User: How does a binder grip a site made largely of loops, where exposed backbone needs polar partners right beside greasy and charged side chains? My target is the Ragulator complex protein LAMTOR5, and my binder is a nanobody.

Target: MEKELDKHLEETMSNHGVLGTLCADHHGMCLGAKGSVSTEAAGMVTRLSELAGQLDPSSEEDPIICVESDASTLMIKKHDDITMAIHKAKVPT

Starting nanobody: QLQLVESGGGLVQAGGSMRLSCAASRNDNIVYMGWHRQAPGKQRELVAKIFDEATYYRDSVKGRFTISRDNTKNTVYLQMNSLKVEDTAVYYCAAHLRLESGDYWGQGTQVTVSS

Backbone model:
Amino acid sequence: MEKELDKHLEETMSNHGVLGTLCADHHGMCLGAKGSVSTEAAGMVTRLSELAGQLDPSSEEDPIICVESDASTLMIKKHDDITMAIHKAKVPT
Amino acid sequence: QLQLVESGGGLVQAGGSMRLSCAASRNDNIVYMGWHRQAPGKQRELVAKIFDEATYYRDSVKGRFTISRDNTKNTVYLQMNSLKVEDTAVYYCAAHLRLESGDYWGQGTQVTVSS
């Protein structure tokens, strides 16, 4: 289980444009973090995902959160009590 | 167009050290550079990335390998210490440019670690 998650995060880091990644459980505990995203971000990322879900409580699917900056995007999505964050360099529009 | 040229590979005994270099033909718009490796019969795997404020290392090389960049950011290095036989592979330099959908790759340099 931990070995499969770590392998997934390593594969994510090898995708082009990826600067960092993080995975957290529903308690906000970091399950893994790599690159530009530190383990200390797990609580914040989880809390953002929970609050975003409250904005449209009628939706059955959790929202995708995109934090856009000049150079990069941080994407956050919750699935089955696991929150994933991926920090990517911007791509052409 | 970006050209990447690796150098520094060769044969080394286990426990030894080796330094790889990757020269980029230019350094404008580079978001990150990194090293990947491919051992015989295995998939290519990311070894290390370096970008402005951070580095990333795969767990199996952490503490033994160091990625660094020169002052001009034209050349990236991979210092490999405490080498093991399992580090034997072709090492490829890669770079990602701003607003591009893919990476640029070098031709690779062979690293062979003997026991």

Expert: It has to replace the hydrogen bonds those loops make with water while covering the nonpolar surface nearby. All structures and outcomes here are computed predictions, plausible but unconfirmed by measurement. Numbering runs sequentially along each chain, without an antibody scheme, and residues belong to the nanobody unless marked as the target's. Each mutant is made from and compared with the incumbent, the best design so far.

User: Take glutamate in place of Lys49, glycine in place of Arg58 and lysine in place of Arg98.

Expert: In CDR2, Lys49 hydrogen-bonds to the backbone of target Met13 and Val18, and Arg58 forms a salt bridge with target Glu10. In CDR3, Arg98 grazes target Ala71. The mutant ranks far worse, with no reliable placement on the target. Glutamate cannot donate hydrogen bonds to backbone carbonyls and glycine cannot form a salt bridge, so either could be responsible.

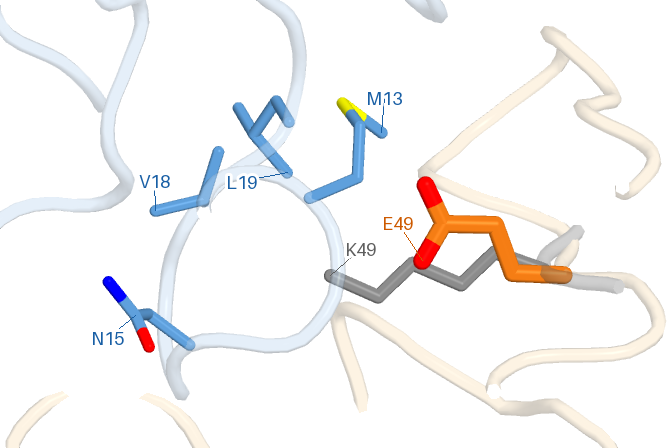
Glutamate (orange) in place of Lys49 (gray), overlaid on the incumbent's pose beside target Met13 and Val18 (blue). Here and below, any dashes link polar atoms that lie close in one sampled model; the text goes by what most predictions agree on, which may be fewer bonds.

User: What about glutamate in place of Lys49 with isoleucine in place of Val31 and alanine in place of Ser101?

Expert: Val31, in CDR1, brushes target Leu19 and Ala89, while Ser101, in CDR3, has a backbone hydrogen bond with target His16. This also ranks far worse, and its pose is uncertain. The shared Glu49 is the natural suspect, though it is not isolated.

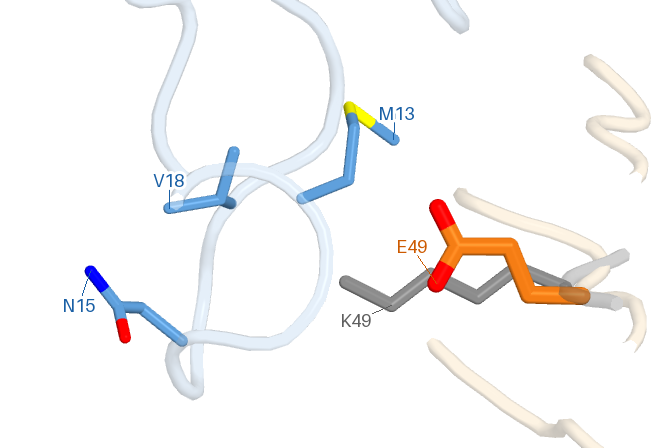
Glutamate in place of Lys49, overlaid on the incumbent's pose near target Met13, Asn15 and Val18.

User: And valine in place of Tyr56, valine in place of Leu99 and threonine in place of Ser101?

Expert: Tyr56 rests against target Met13 and Lys34, Leu99 meets target Lys90, and Ser101 bonds to target His16. The combination is expected to hurt greatly, and no dependable complex emerges. The shorter valines may fail to reach their partners.

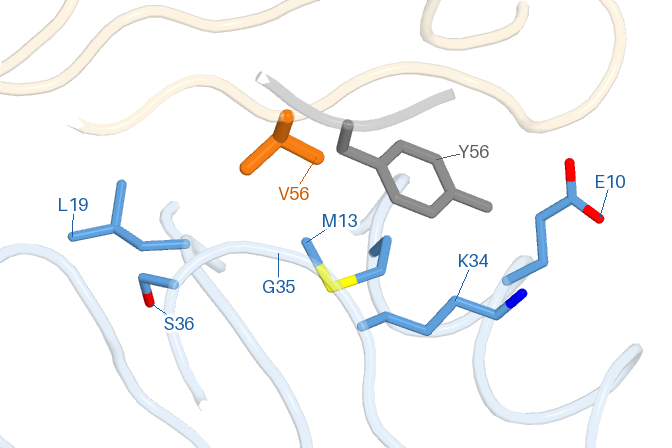
Valine in place of Tyr56, with target Met13 and Lys34.

User: How does threonine in place of Tyr32 fare with lysine in place of Arg58?

Expert: Tyr32, in CDR1, hydrogen-bonds to the backbone of target Gly17 and lies against it and target Leu19. Arg58 pairs with target Glu10. The mutant ranks worse and has no settled pose. Lysine keeps the charge, whereas threonine is probably too short to do the tyrosine's work.

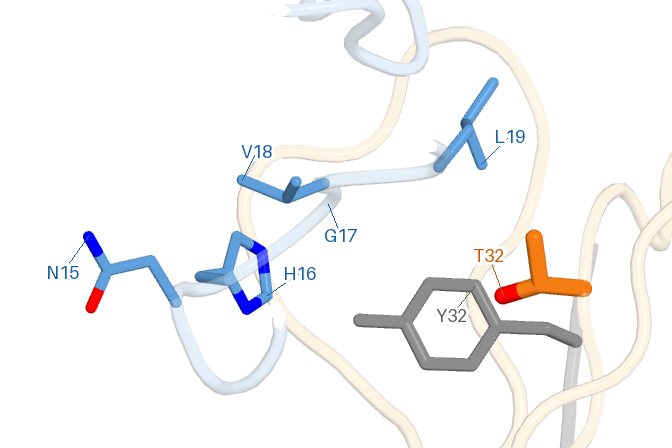
Threonine in place of Tyr32, with target Gly17 and Leu19.

User: Consider alanine in place of Arg58 and tyrosine in place of Leu99.

Expert: These are the partners of target Glu10 and Lys90, respectively. Changing both is expected to hurt, and leaves the placement unclear. The cause could be the missing charge, the bulkier ring or both.

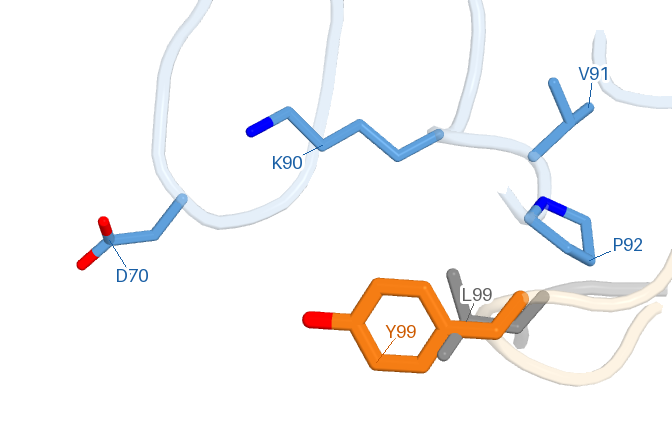
Tyrosine in place of Leu99, with target Lys90, Val91 and Pro92.

User: What does alanine in place of Gly102 do?

Expert: Gly102, in CDR3, only skims target His16. The mutant ranks about the same, so the incumbent stays. Alanine skims that histidine too, suggesting room for a methyl group but little use for it.

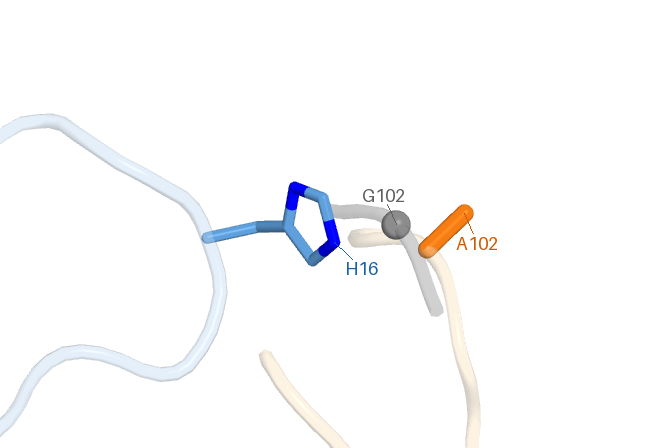
Alanine in place of Gly102, with target His16.

User: And lysine in place of Arg58, alone?

Expert: Arg58 supplies the salt bridge to target Glu10. The ranking is essentially unchanged, and arginine is kept. Lysine preserves the bridge, so either positive side chain seems adequate. That points to Thr32 as the liability in the earlier pair.

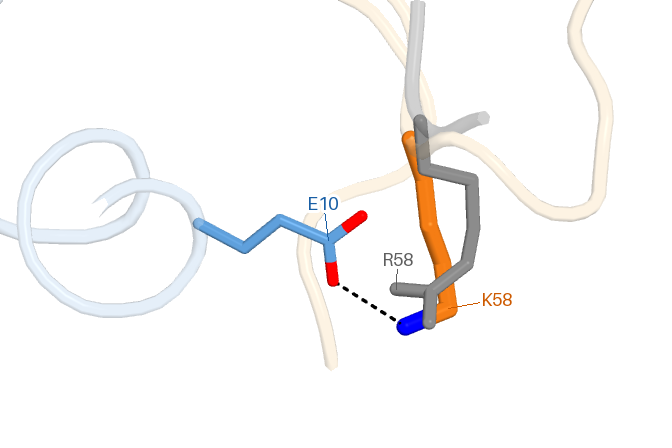
Lysine in place of Arg58, with target Glu10.

User: What about valine in place of Ala54 and tyrosine in place of Gly102?

Expert: Ala54, in CDR2, has no consistent target contact, and Gly102 just reaches target His16. This mutant ranks better and becomes the incumbent, carrying both changes forward. Val54 brushes target Gly35 and Ser36, Phe51 loses its packing against target Gly35, and Tyr102 finds no steady partner. These contacts do not explain the gain.

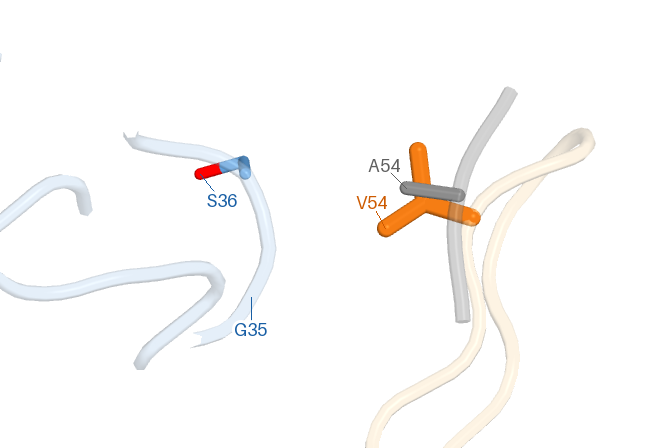
Valine in place of Ala54, with target Gly35 and Ser36.

User: Suppose there is phenylalanine in place of Tyr32.

Expert: Tyr32 covers target Gly17 and Leu19 and bonds to the glycine's backbone. This single change ranks far worse, with no trustworthy pose. Only the hydroxyl is removed, so its hydrogen bond probably helps anchor the nanobody on this loop.

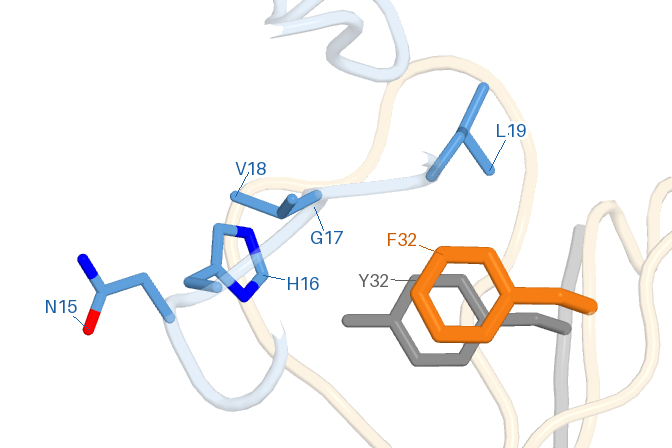
Phenylalanine in place of Tyr32, with target Gly17 and Leu19.

User: And phenylalanine in place of Tyr32 together with valine in place of Glu100?

Expert: Tyr32 holds target Gly17, while Glu100 lightly touches target Val91 and Pro92. The pair is expected to hurt badly, and the placement is again unresolved. The missing hydroxyl could account for that, so this says little about valine.

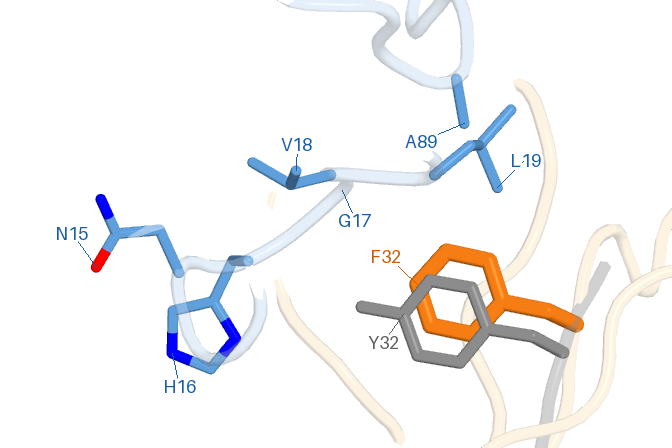
Phenylalanine in place of Tyr32, with target Gly17, Leu19 and Ala89.

User: How about alanine in place of Val54 and leucine in place of Asp103?

Expert: Val54 grazes target Gly35 and Ser36, and Asp103 leans on target His16. The mutant ranks worse. Ala54 meets target Ser36 and Leu103 still meets the histidine, but contacts shift elsewhere. New ones form with target Asp70, His87 and Ala89, while Arg58 loses its salt bridge, framework Leu46 leaves target Met13, and His96 leaves target Gly17. The nanobody seems to settle into a less favorable position.

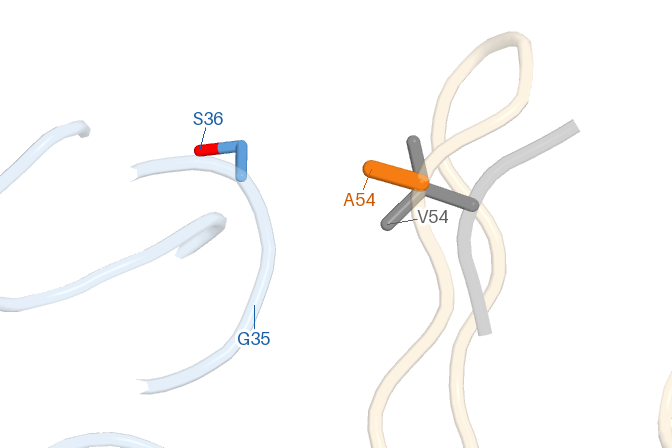
Alanine in place of Val54, with target Gly35 and Ser36.

User: What happens with phenylalanine in place of Tyr56?

Expert: Tyr56 sits against target Met13 and Lys34. The change is expected to make little difference, and the incumbent stands. Phe56 keeps both contacts and adds target Glu10. Unlike at position 32, the ring apparently suffices without a hydroxyl.

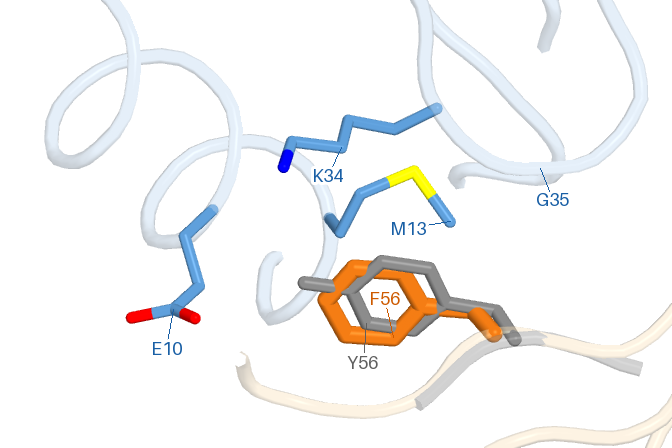
Phenylalanine in place of Tyr56, with target Glu10, Met13 and Lys34.

User: Take phenylalanine in place of Tyr32 with tyrosine in place of Phe51.

Expert: Both rings touch target Leu19, with Tyr32 also bonding to target Gly17 and Phe51 reaching target Ser36. The result ranks worse. Phe32 keeps its packing but lacks the hydrogen bond, and Tyr51 adds target His87. His96 moves from target Gly17 to target His16, which Asp103 releases. The extra packing evidently does not make up for what is lost.

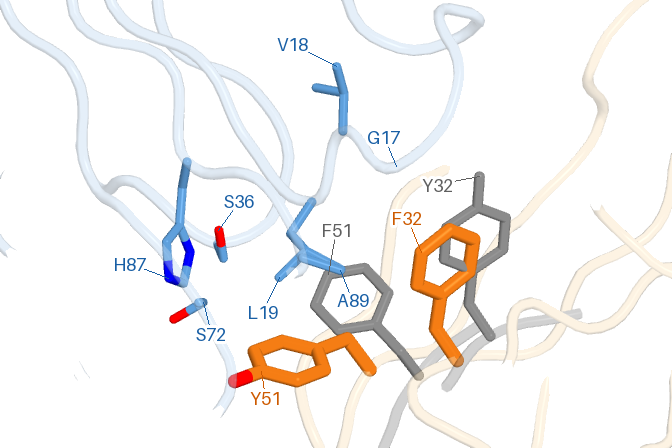
Phenylalanine in place of Tyr32 and tyrosine in place of Phe51, with target Gly17, Leu19, Ser36 and His87.

User: What of tyrosine in place of His96 and threonine in place of Asp103?

Expert: These CDR3 residues lie against target Gly17 and His16, respectively. The mutant ranks far worse and cannot be placed with confidence. Tyrosine may crowd the loop, or the aspartate may be needed, since both mutants lacking it fall behind.

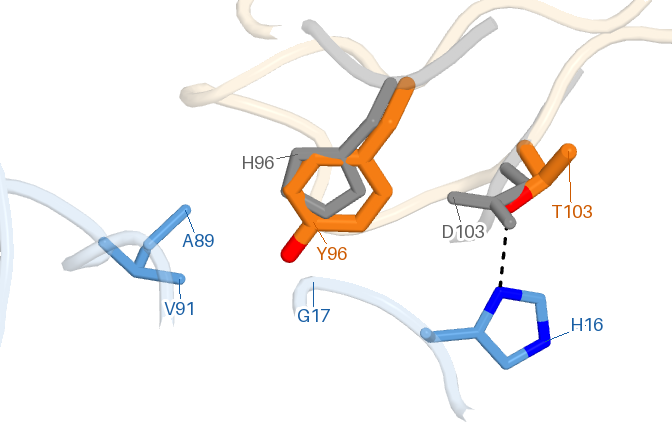
Tyrosine in place of His96 and threonine in place of Asp103, with target His16 and Gly17.

User: And aspartate in place of Ser101?

Expert: Ser101 has a backbone hydrogen bond with target His16. The change is expected to help, and it joins the incumbent. Asp101 keeps that bond, adds another to the same histidine and packs against target Val91. A carboxylate is a good acceptor for a histidine's ring NH, which plausibly explains the gain.

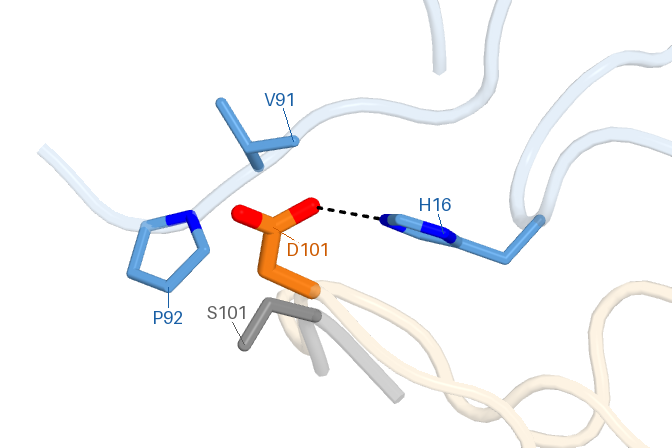
Aspartate in place of Ser101, with target His16 and Val91.

User: Consider tyrosine in place of Phe51, alanine in place of Arg58 and glycine in place of Leu99.

Expert: Phe51 covers target Leu19 and Ser36, Arg58 packs and pairs with target Glu10, and Leu99 rests on target Lys90. This mutant ranks worse. Tyr51 retains the ring's contacts, but Ala58 and Gly99 hardly reach their partners. The lost salt bridge and packing are the likelier costs.

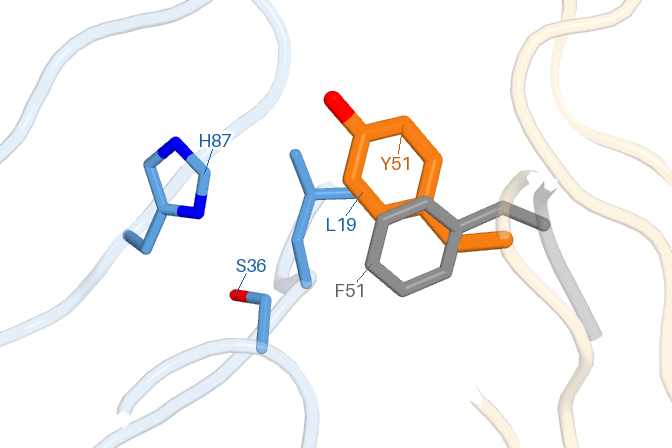
Tyrosine in place of Phe51, with target Leu19 and Ser36.

User: What about phenylalanine in place of Tyr56, methionine in place of His96 and arginine in place of Tyr102?

Expert: Tyr56 contacts target Met13 and Lys34, His96 contacts target Gly17, and Tyr102 now brushes target His16. The mutant ranks better, so all three changes enter the incumbent. Phe56 adds target Glu10, and Met96 spreads across target His16, Gly17 and Ala89. Around target His16, Arg102 and Glu100 gain backbone hydrogen bonds and Asp103 also bonds, while Asp101 loses its bonds. Arg58 packs less against target Glu10 but keeps the bridge. Since Phe56 alone is neutral in an earlier incumbent, flexible methionine or the rearranged CDR3 probably matters more, though their shares cannot be separated.

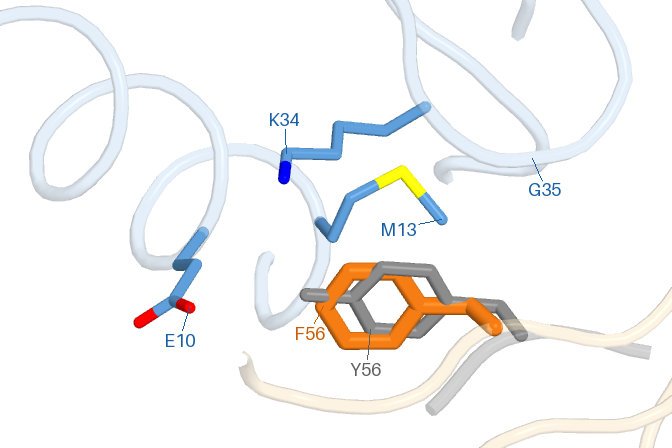
Phenylalanine in place of Tyr56, with target Glu10, Met13 and Lys34.

User: How do histidine in place of Arg58, leucine in place of Arg98 and valine in place of Glu100 fare?

Expert: Arg58 bridges to target Glu10, Arg98 has no steady partner, and Glu100 has its backbone bond with target His16. Together the changes are expected to hurt greatly. His58 touches the target glutamate without a salt bridge, Leu98 meets target Ala71, and Val100 keeps the backbone bond. Histidine is mostly uncharged, so the lost ion pair is a likely cause, although making CDR3 greasier may contribute.

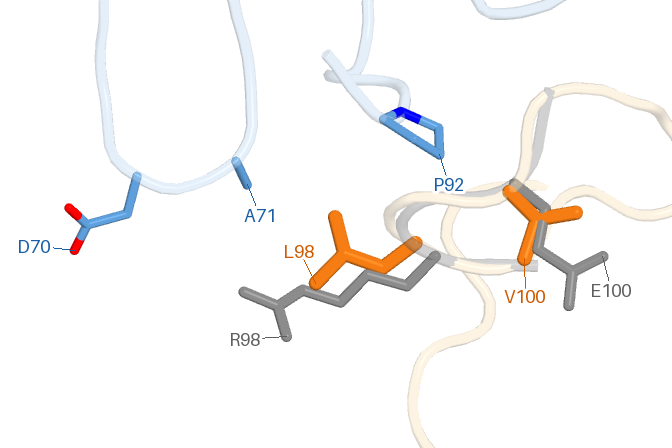
Valine in place of Glu100 and leucine in place of Arg98, with target Asp70, Ala71 and Pro92.

User: And threonine in place of Tyr32, with tryptophan in place of both Leu99 and Glu100?

Expert: Tyr32 engages target Gly17 and Leu19, Leu99 meets target Lys90, and Glu100 bonds to target His16. The mutant ranks far worse, without a credible pose. Losing Tyr32 probably matters again, and two bulky neighboring rings may be hard to accommodate.

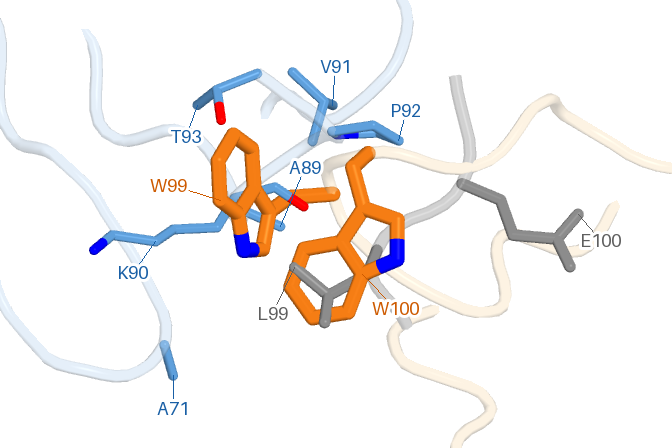
Tryptophan in place of Leu99 and Glu100, overlaid on the incumbent's pose near target Lys90, Val91 and Pro92.

User: Which design ranks best overall?

Expert: The one carrying Val54, Phe56, Met96, Asp101 and Arg102. It ranks far better than the start, and its interface is predicted with confidence.

Its sequence: QLQLVESGGGLVQAGGSMRLSCAASRNDNIVYMGWHRQAPGKQRELVAKIFDEVTFYRDSVKGRFTISRDNTKNTVYLQMNSLKVEDTAVYYCAAMLRLEDRDYWGQGTQVTVSS

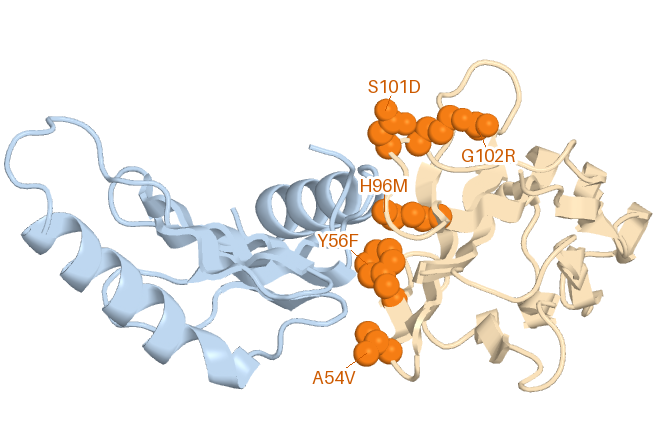
The whole final complex, with the target pale blue, the nanobody pale orange and side chains that differ from the start as orange spheres.

User: So what does this target want from a binder?

Expert: The predictions favor hydrogen-bond partners for its exposed backbone. The clearest is Tyr32, whose hydroxyl serves target Gly17. Lys49 does similar work at target Met13 and Val18, though that evidence comes only from combined changes. Around target His16, they favor a polar CDR3 with Asp101 and Asp103, along with Met96 and Arg102 as a set.

They also favor a positive side chain at 58, arginine or lysine, opposite target Glu10. Packing comes from an aromatic ring at 56, with or without a hydroxyl, Phe51 over target Leu19, Leu46 against target Met13 and Ser14, Val54 at target Gly35, and Leu99 along target Lys90.

The predictions argue most directly against removing the hydroxyl at 32. They also disfavor combinations that reverse the charge at 49, remove it at 58 or 103, or replace Leu99 with something smaller or bulkier.